Q: The target is YopX protein domain-containing protein: MMRTFEFRAWDKRKHTYRTADTLFDSVFITPRGKVRVLEDGDIDTDDLSDMIDIETYTGIRDSSEKKKKIFEGDIVHFKSEMISGLGIVKWNEKTGAWEIDDIRPRTKKRGHRIYPFYPEAAYRVDGNVHENPELLEAKK

The starting nanobody, numbered sequentially, is: QVQLVESGGGLVQPGRSLRLSCAASGYNFSYVDMAWYRQAPGKQRELVASINWKGRTYYADSVKGRFTISRDNGKNTVYLQMNSLKPEDTAVYYCNVTGRDYWGQGTQVTVSS

In silico complex, binder last:
Amino acid sequence: MMRTFEFRAWDKRKHTYRTADTLFDSVFITPRGKVRVLEDGDIDTDDLSDMIDIETYTGIRDSSEKKKKIFEGDIVHFKSEMISGLGIVKWNEKTGAWEIDDIRPRTKKRGHRIYPFYPEAAYRVDGNVHENPELLEAKK
Amino acid sequence: QVQLVESGGGLVQPGRSLRLSCAASGYNFSYVDMAWYRQAPGKQRELVASINWKGRTYYADSVKGRFTISRDNGKNTVYLQMNSLKPEDTAVYYCNVTGRDYWGQGTQVTVSS
Repeated sequence: MMRTFEFRAWDKRKHTYRTADTLFDSVFITPRGKVRVLEDGDIDTDDLSDMIDIETYTGIRDSSEKKKKIFEGDIVHFKSEMISGLGIVKWNEKTGAWEIDDIRPRTKKRGHRIYPFYPEAAYRVDGNVHENPELLEAKK
Repeated sequence: QVQLVESGGGLVQPGRSLRLSCAASGYNFSYVDMAWYRQAPGKQRELVASINWKGRTYYADSVKGRFTISRDNGKNTVYLQMNSLKPEDTAVYYCNVTGRDYWGQGTQVTVSS
């Protein structure tokens, strides 16, 4: 397999990730793209496609000792020889690539920047857009 | 630092439309999930609609098909288009960065004949 496929499921109504992954309590993605949920104690799944945001694993682990998986919507720092950045991991449908979209405030001197994943850079997952929205606040 | 300013409320007759706006500052607006909530007198605040940072939407059953949430990241603004208004839509409407305890003053919507 050229790419590991994993995902996490953000439940917008409950305001939490659904992490259960058992025969009786799990999240499924059907071939037709529906997001179905089996709740503990239920016989059938429910279609929660409108309530669940799916965030895909990039296939890349960060540079921390824990080697945290980097998912779509993660907020990451990176540092390389010439540059450093702070941004949100997103899929670019035009290029077919994962990118880090700079979240630092735009200034008259610095426009919006988008970074690829650099092979030589160190990455650290700081959080994600759902659980750590404080990381998206402008610094006073 | 974080500021959310709601506008566009008013008194309208049943069946009419209103468009609410929420101007946000102090955030990198393109990457926050935004939501509209409402609170009628004597009731708890309830989620009306949300739009995530990728533009995917969610609606409460009571407004589905009548309300449309949208965002304009260039203007740091989220909108709620409310069509076919009913008296039960009467409430103060608040926008919010989802999952945060930042609330503005809200904007009153009153639907009455």

A: All structures and outcomes here are model predictions, and experiments might show something different.

Q: What does G99F do in the binder's CDR3?

A: G99 has no known contacts, since the model cannot reliably place the starting nanobody on the target. The mutant scores below the start. Its placement is also uncertain, so no contacts explain the drop.

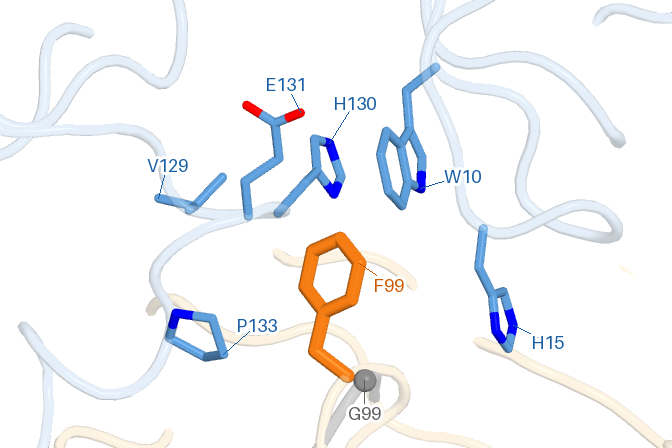
G99F near target H15, H130 and P133, with the old side chain gray, the new one orange and target residues blue. The close-ups each come from a single predicted structure, whose polar contacts are dashed; a bond that most other predictions lack is treated as absent in the text.

Q: And R100S, next door?

A: R100 likewise has no known partners. This mutant is more likely to bind, by the model, and becomes the current lead. The nanobody now has a defined position, but S100 only grazes target P133, which hardly explains the gain.

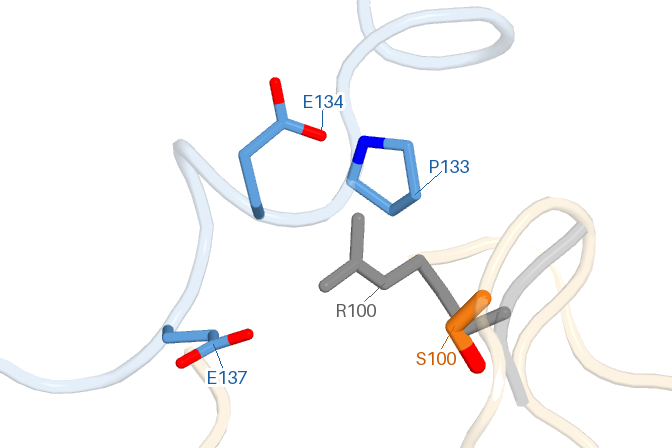
R100S with target P133, E134 and E137.

Q: With S100 in place, what about Y27F in CDR1?

A: Y27 rests against target L136 and E137. The mutant scores far below the current lead and cannot be placed reliably. Only a hydroxyl is removed, so that group may matter, though it makes no evident hydrogen bond.

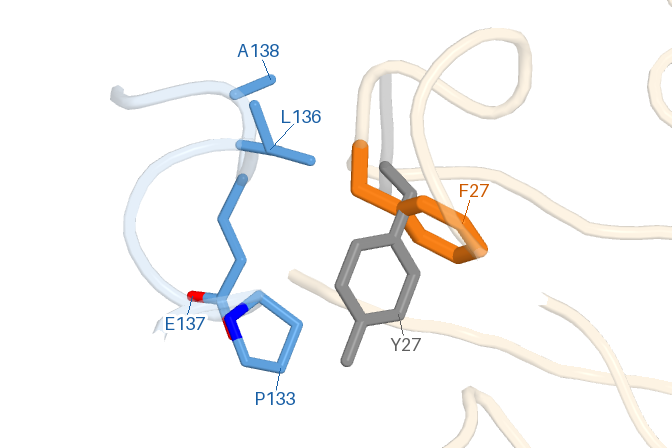
Y27F with target P133, L136 and E137.

Q: How does Y58L fare in CDR2?

A: Y58 lies against target K12, R13, D50 and M51. With leucine, the model finds binding much less likely, and the docking becomes uncertain. A flat aromatic ring probably covers these mostly long side chains better than a branched one can.

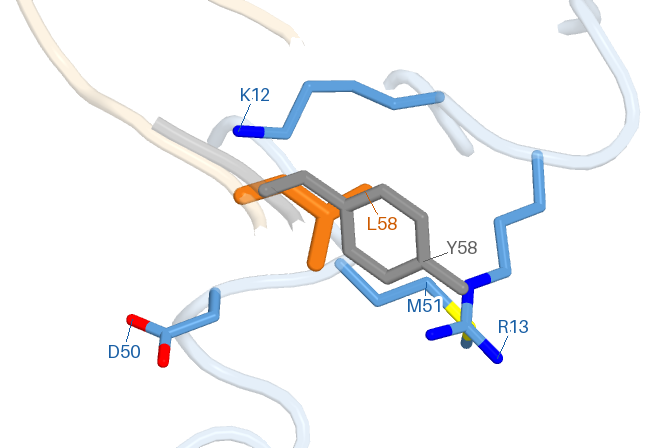
Y58L with target K12, R13, D50 and M51.

Q: What about G26R in CDR1?

A: G26 forms a backbone-to-backbone hydrogen bond with target A138. Arginine scores far below the current lead, leaving no dependable placement. Glycine may permit a backbone shape or close approach that arginine hinders.

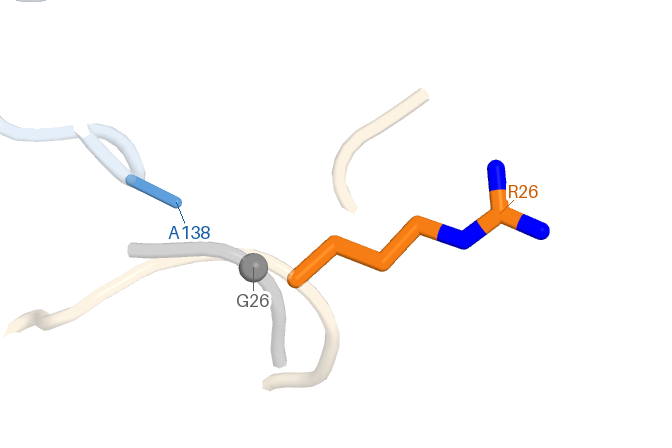
G26R with target A138.

Q: And N28D, in the same loop?

A: N28 touches target I103, hydrogen bonds to the backbones of I103 and L136, and pairs its own backbone with that of L136. The mutant is much less likely to bind, by the model, and its position is unresolved. A negative charge is probably costly beside these hydrophobic residues.

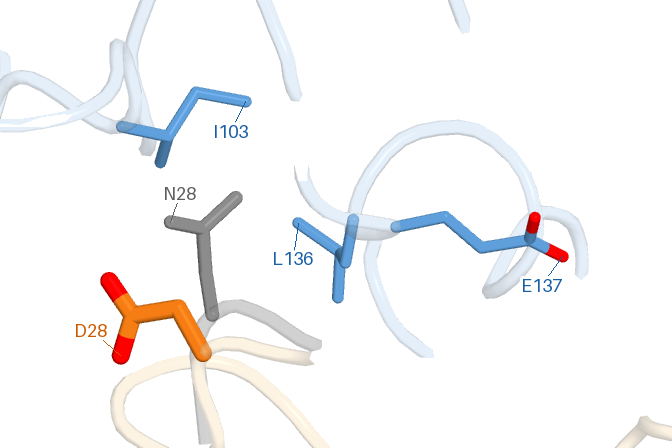
N28D laid onto the earlier design's pose, with target I103 and L136.

Q: What does N28I do?

A: It replaces the same asparagine, with its bonds to target I103 and L136. This mutant scores far above the current lead and takes its place. I28 nestles against both residues and keeps the backbone bond to L136, suggesting that hydrophobic contact is worth more here than side-chain hydrogen bonds. Elsewhere, binder W53 gains contact with target E72, while binder Y27 leaves target L136 and binder R56 loses a bond to the target's I52 backbone.

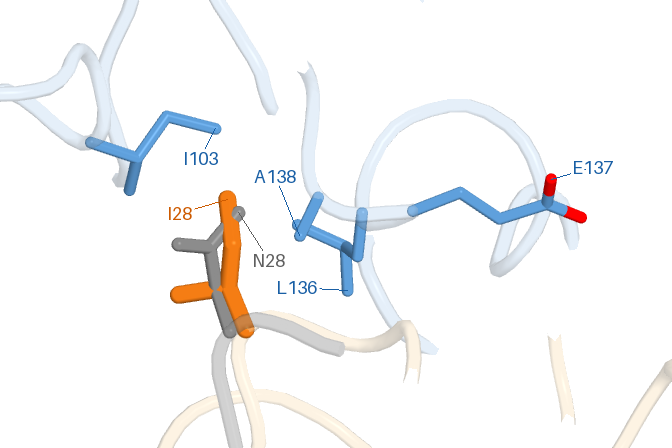
N28I with target I103, L136 and E137.

Q: Carrying I28 and S100 forward, what about Y31T in CDR1?

A: Y31 sits against target I88, D101, I103 and L136, and hydrogen bonds to D101. Threonine falls far below the current lead, and the model cannot settle on a placement. Its hydroxyl is probably on too short a side chain to stand in for tyrosine's.

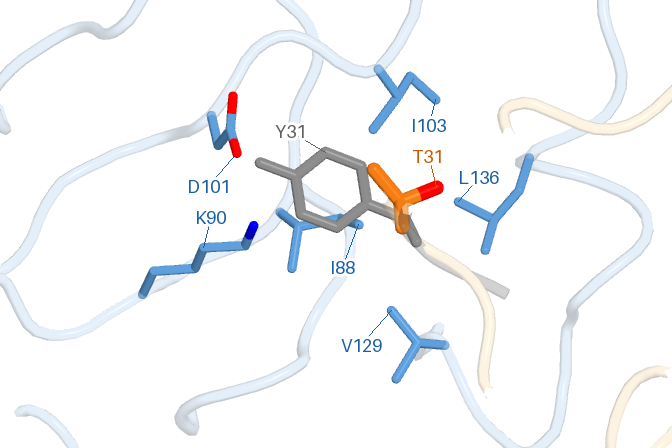
Y31T with target I88, D101, I103 and L136.

Q: And Y31L?

A: The starting point is again tyrosine, touching three hydrophobic target residues and bonding to D101. Binding is much less likely, by the model, with no reliable docking. Hydrophobic character alone seems insufficient.

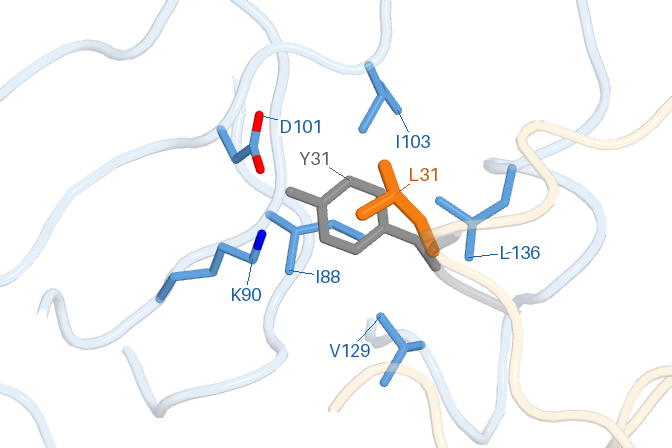
Y31L with target I88, D101, I103 and L136.

Q: How about Y31W?

A: This puts a larger ring system into tyrosine's site around target I88 and D101. It scores far below the current lead. W31 touches target I88, D101 and L136 but loses I103 and the hydrogen bond. Binder W53 and K54 also lose contacts, and binder D33 nears the like-charged target D53, suggesting a wider shift.

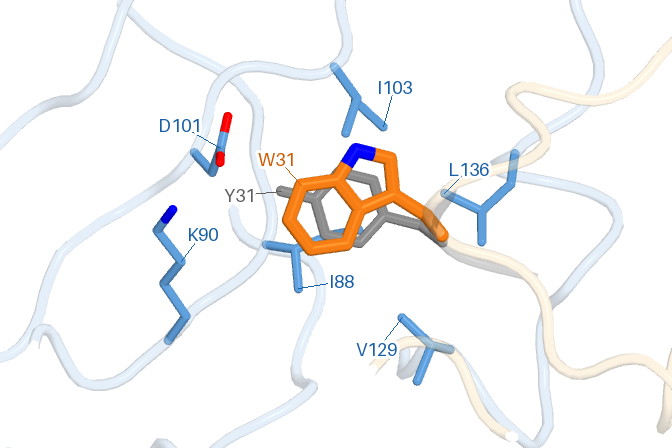
Y31W with target I88, D101, I103 and L136.

Q: And Y31F?

A: Only the hydroxyl that bonds to target D101 is removed. The model rates this mutant much less likely to bind. F31 touches all four of tyrosine's partners, yet the bond is gone, binder W53 and K54 again lose contacts, and binder D33 nears target D53. Every replacement points to a need for a hydroxyl held at tyrosine's reach.

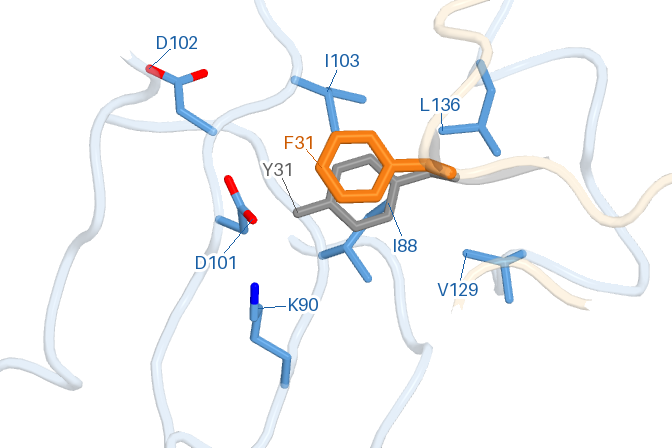
Y31F with target I88, D101, I103 and L136.

Q: What happens with Y27I?

A: In the current lead, Y27 touches only target E137. The mutant scores below that lead. I27 contacts target L136 instead, binder Y102 touches and hydrogen bonds to E137, and the backbone of binder T57 bonds to target K12. These contacts do not explain the decline.

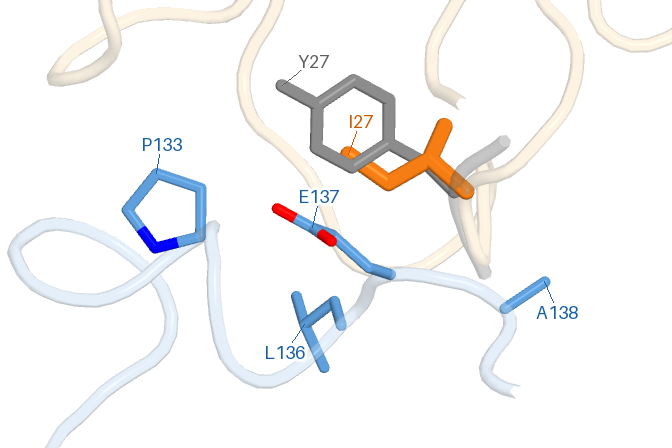
Y27I with target L136 and E137.

Q: What about N52Y in CDR2?

A: N52 hydrogen bonds to target D53. Tyrosine makes binding much less likely, by the model. It leans on target D53 and H130 without that bond, binder W53 and K54 lose target E72, and binder D33 approaches target D53. A repulsion between binder R56 and target K12 disappears, but the bulky ring probably displaces the loop.

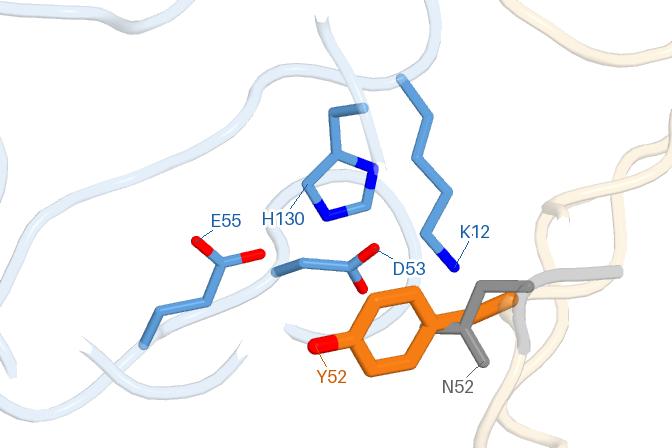
N52Y with target K12, D53 and H130.

Q: And Y27S?

A: It replaces the ring lying against target E137 with a small polar group. The mutant lands far below the current lead and has no trustworthy placement. Given the phenylalanine and isoleucine results, tyrosine's size and hydroxyl may matter together.

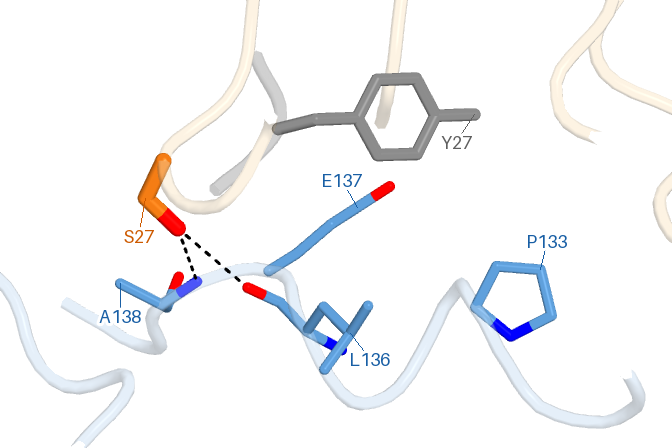
Y27S with target P133, L136 and E137.

Q: What does S100R, restoring the original residue, do?

A: S100 just brushes target P133. The mutant scores about level with the current lead, so serine stays. R100 contacts target P133 and forms a salt bridge with E137, while binder K54 loses target E72. Serine's earlier advantage apparently depends on the rest of the sequence.

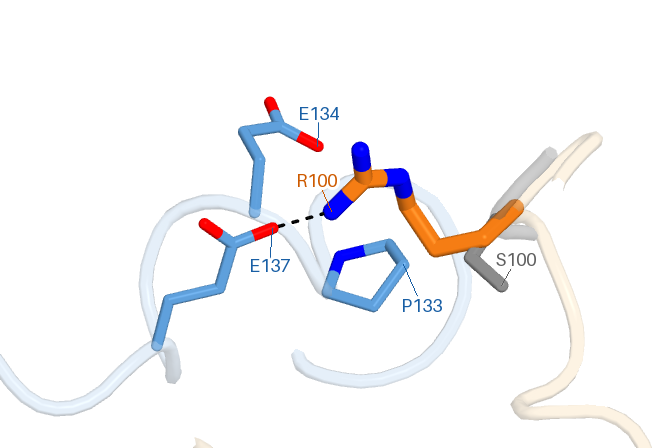
S100R with target P133 and E137.

Q: How does R56S fare in CDR2?

A: R56 forms a salt bridge with target D53 and bonds to the target's S49 backbone, but sits close to the positively charged target K12. The mutant is more likely to bind, by the model, and becomes the current lead. S56 hydrogen bonds to both K12 and D53, probably relieving the repulsion. Binder Y31 also gains a bond to target K90, framework L47 touches target H15, and binder T57 bonds through its backbone to K12.

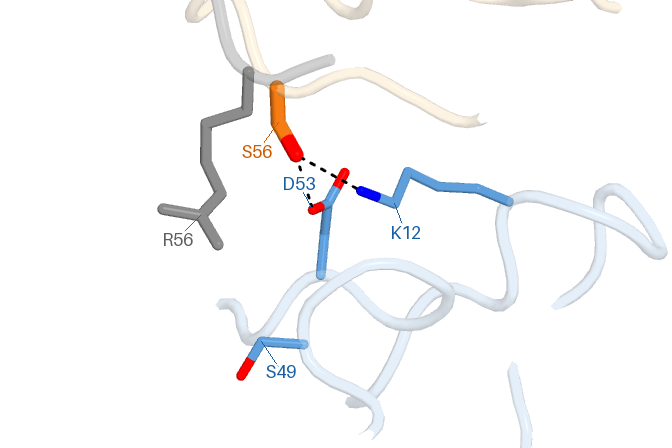
R56S with target K12, S49 and D53.

Q: Which design is best overall?

A: The one combining N28I, R56S and R100S scores far above the start, with a confidently predicted interface: QVQLVESGGGLVQPGRSLRLSCAASGYIFSYVDMAWYRQAPGKQRELVASINWKGSTYYADSVKGRFTISRDNGKNTVYLQMNSLKPEDTAVYYCNVTGSDYWGQGTQVTVSS

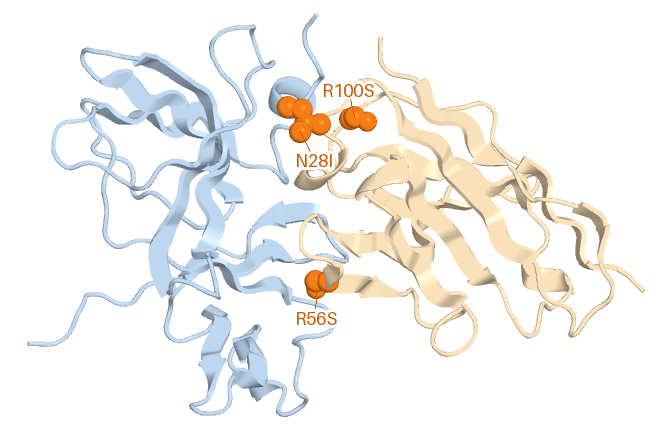
The final complex, with the target pale blue, the binder pale orange and side chains that differ from the start as orange spheres.

Q: What does this target want from a binder?

A: In CDR1, the predictions favor hydrophobic I28 against target I103 and L136, and Y31 with its ring against target I88, I103 and L136 and its hydroxyl reaching D101 and K90. They also favor G26 beside target A138 and Y27 against target P133 and E137.

In CDR2, they favor compact polar residues, N52 and S56, near target D53 and K12, and aromatic Y58 against target K12 and R13. Binder W53 spans target E72, G73, I88, K90 and V129, and binder K54 forms a salt bridge with E72, though neither is tested by a change. In CDR3, position 100 accepts serine or arginine once I28 is present.

The predictions argue against replacing the binder's tyrosines at 27, 31 and 58, against bulk at 26, 52 or 99, and against negative charge at 28 or positive charge at 56.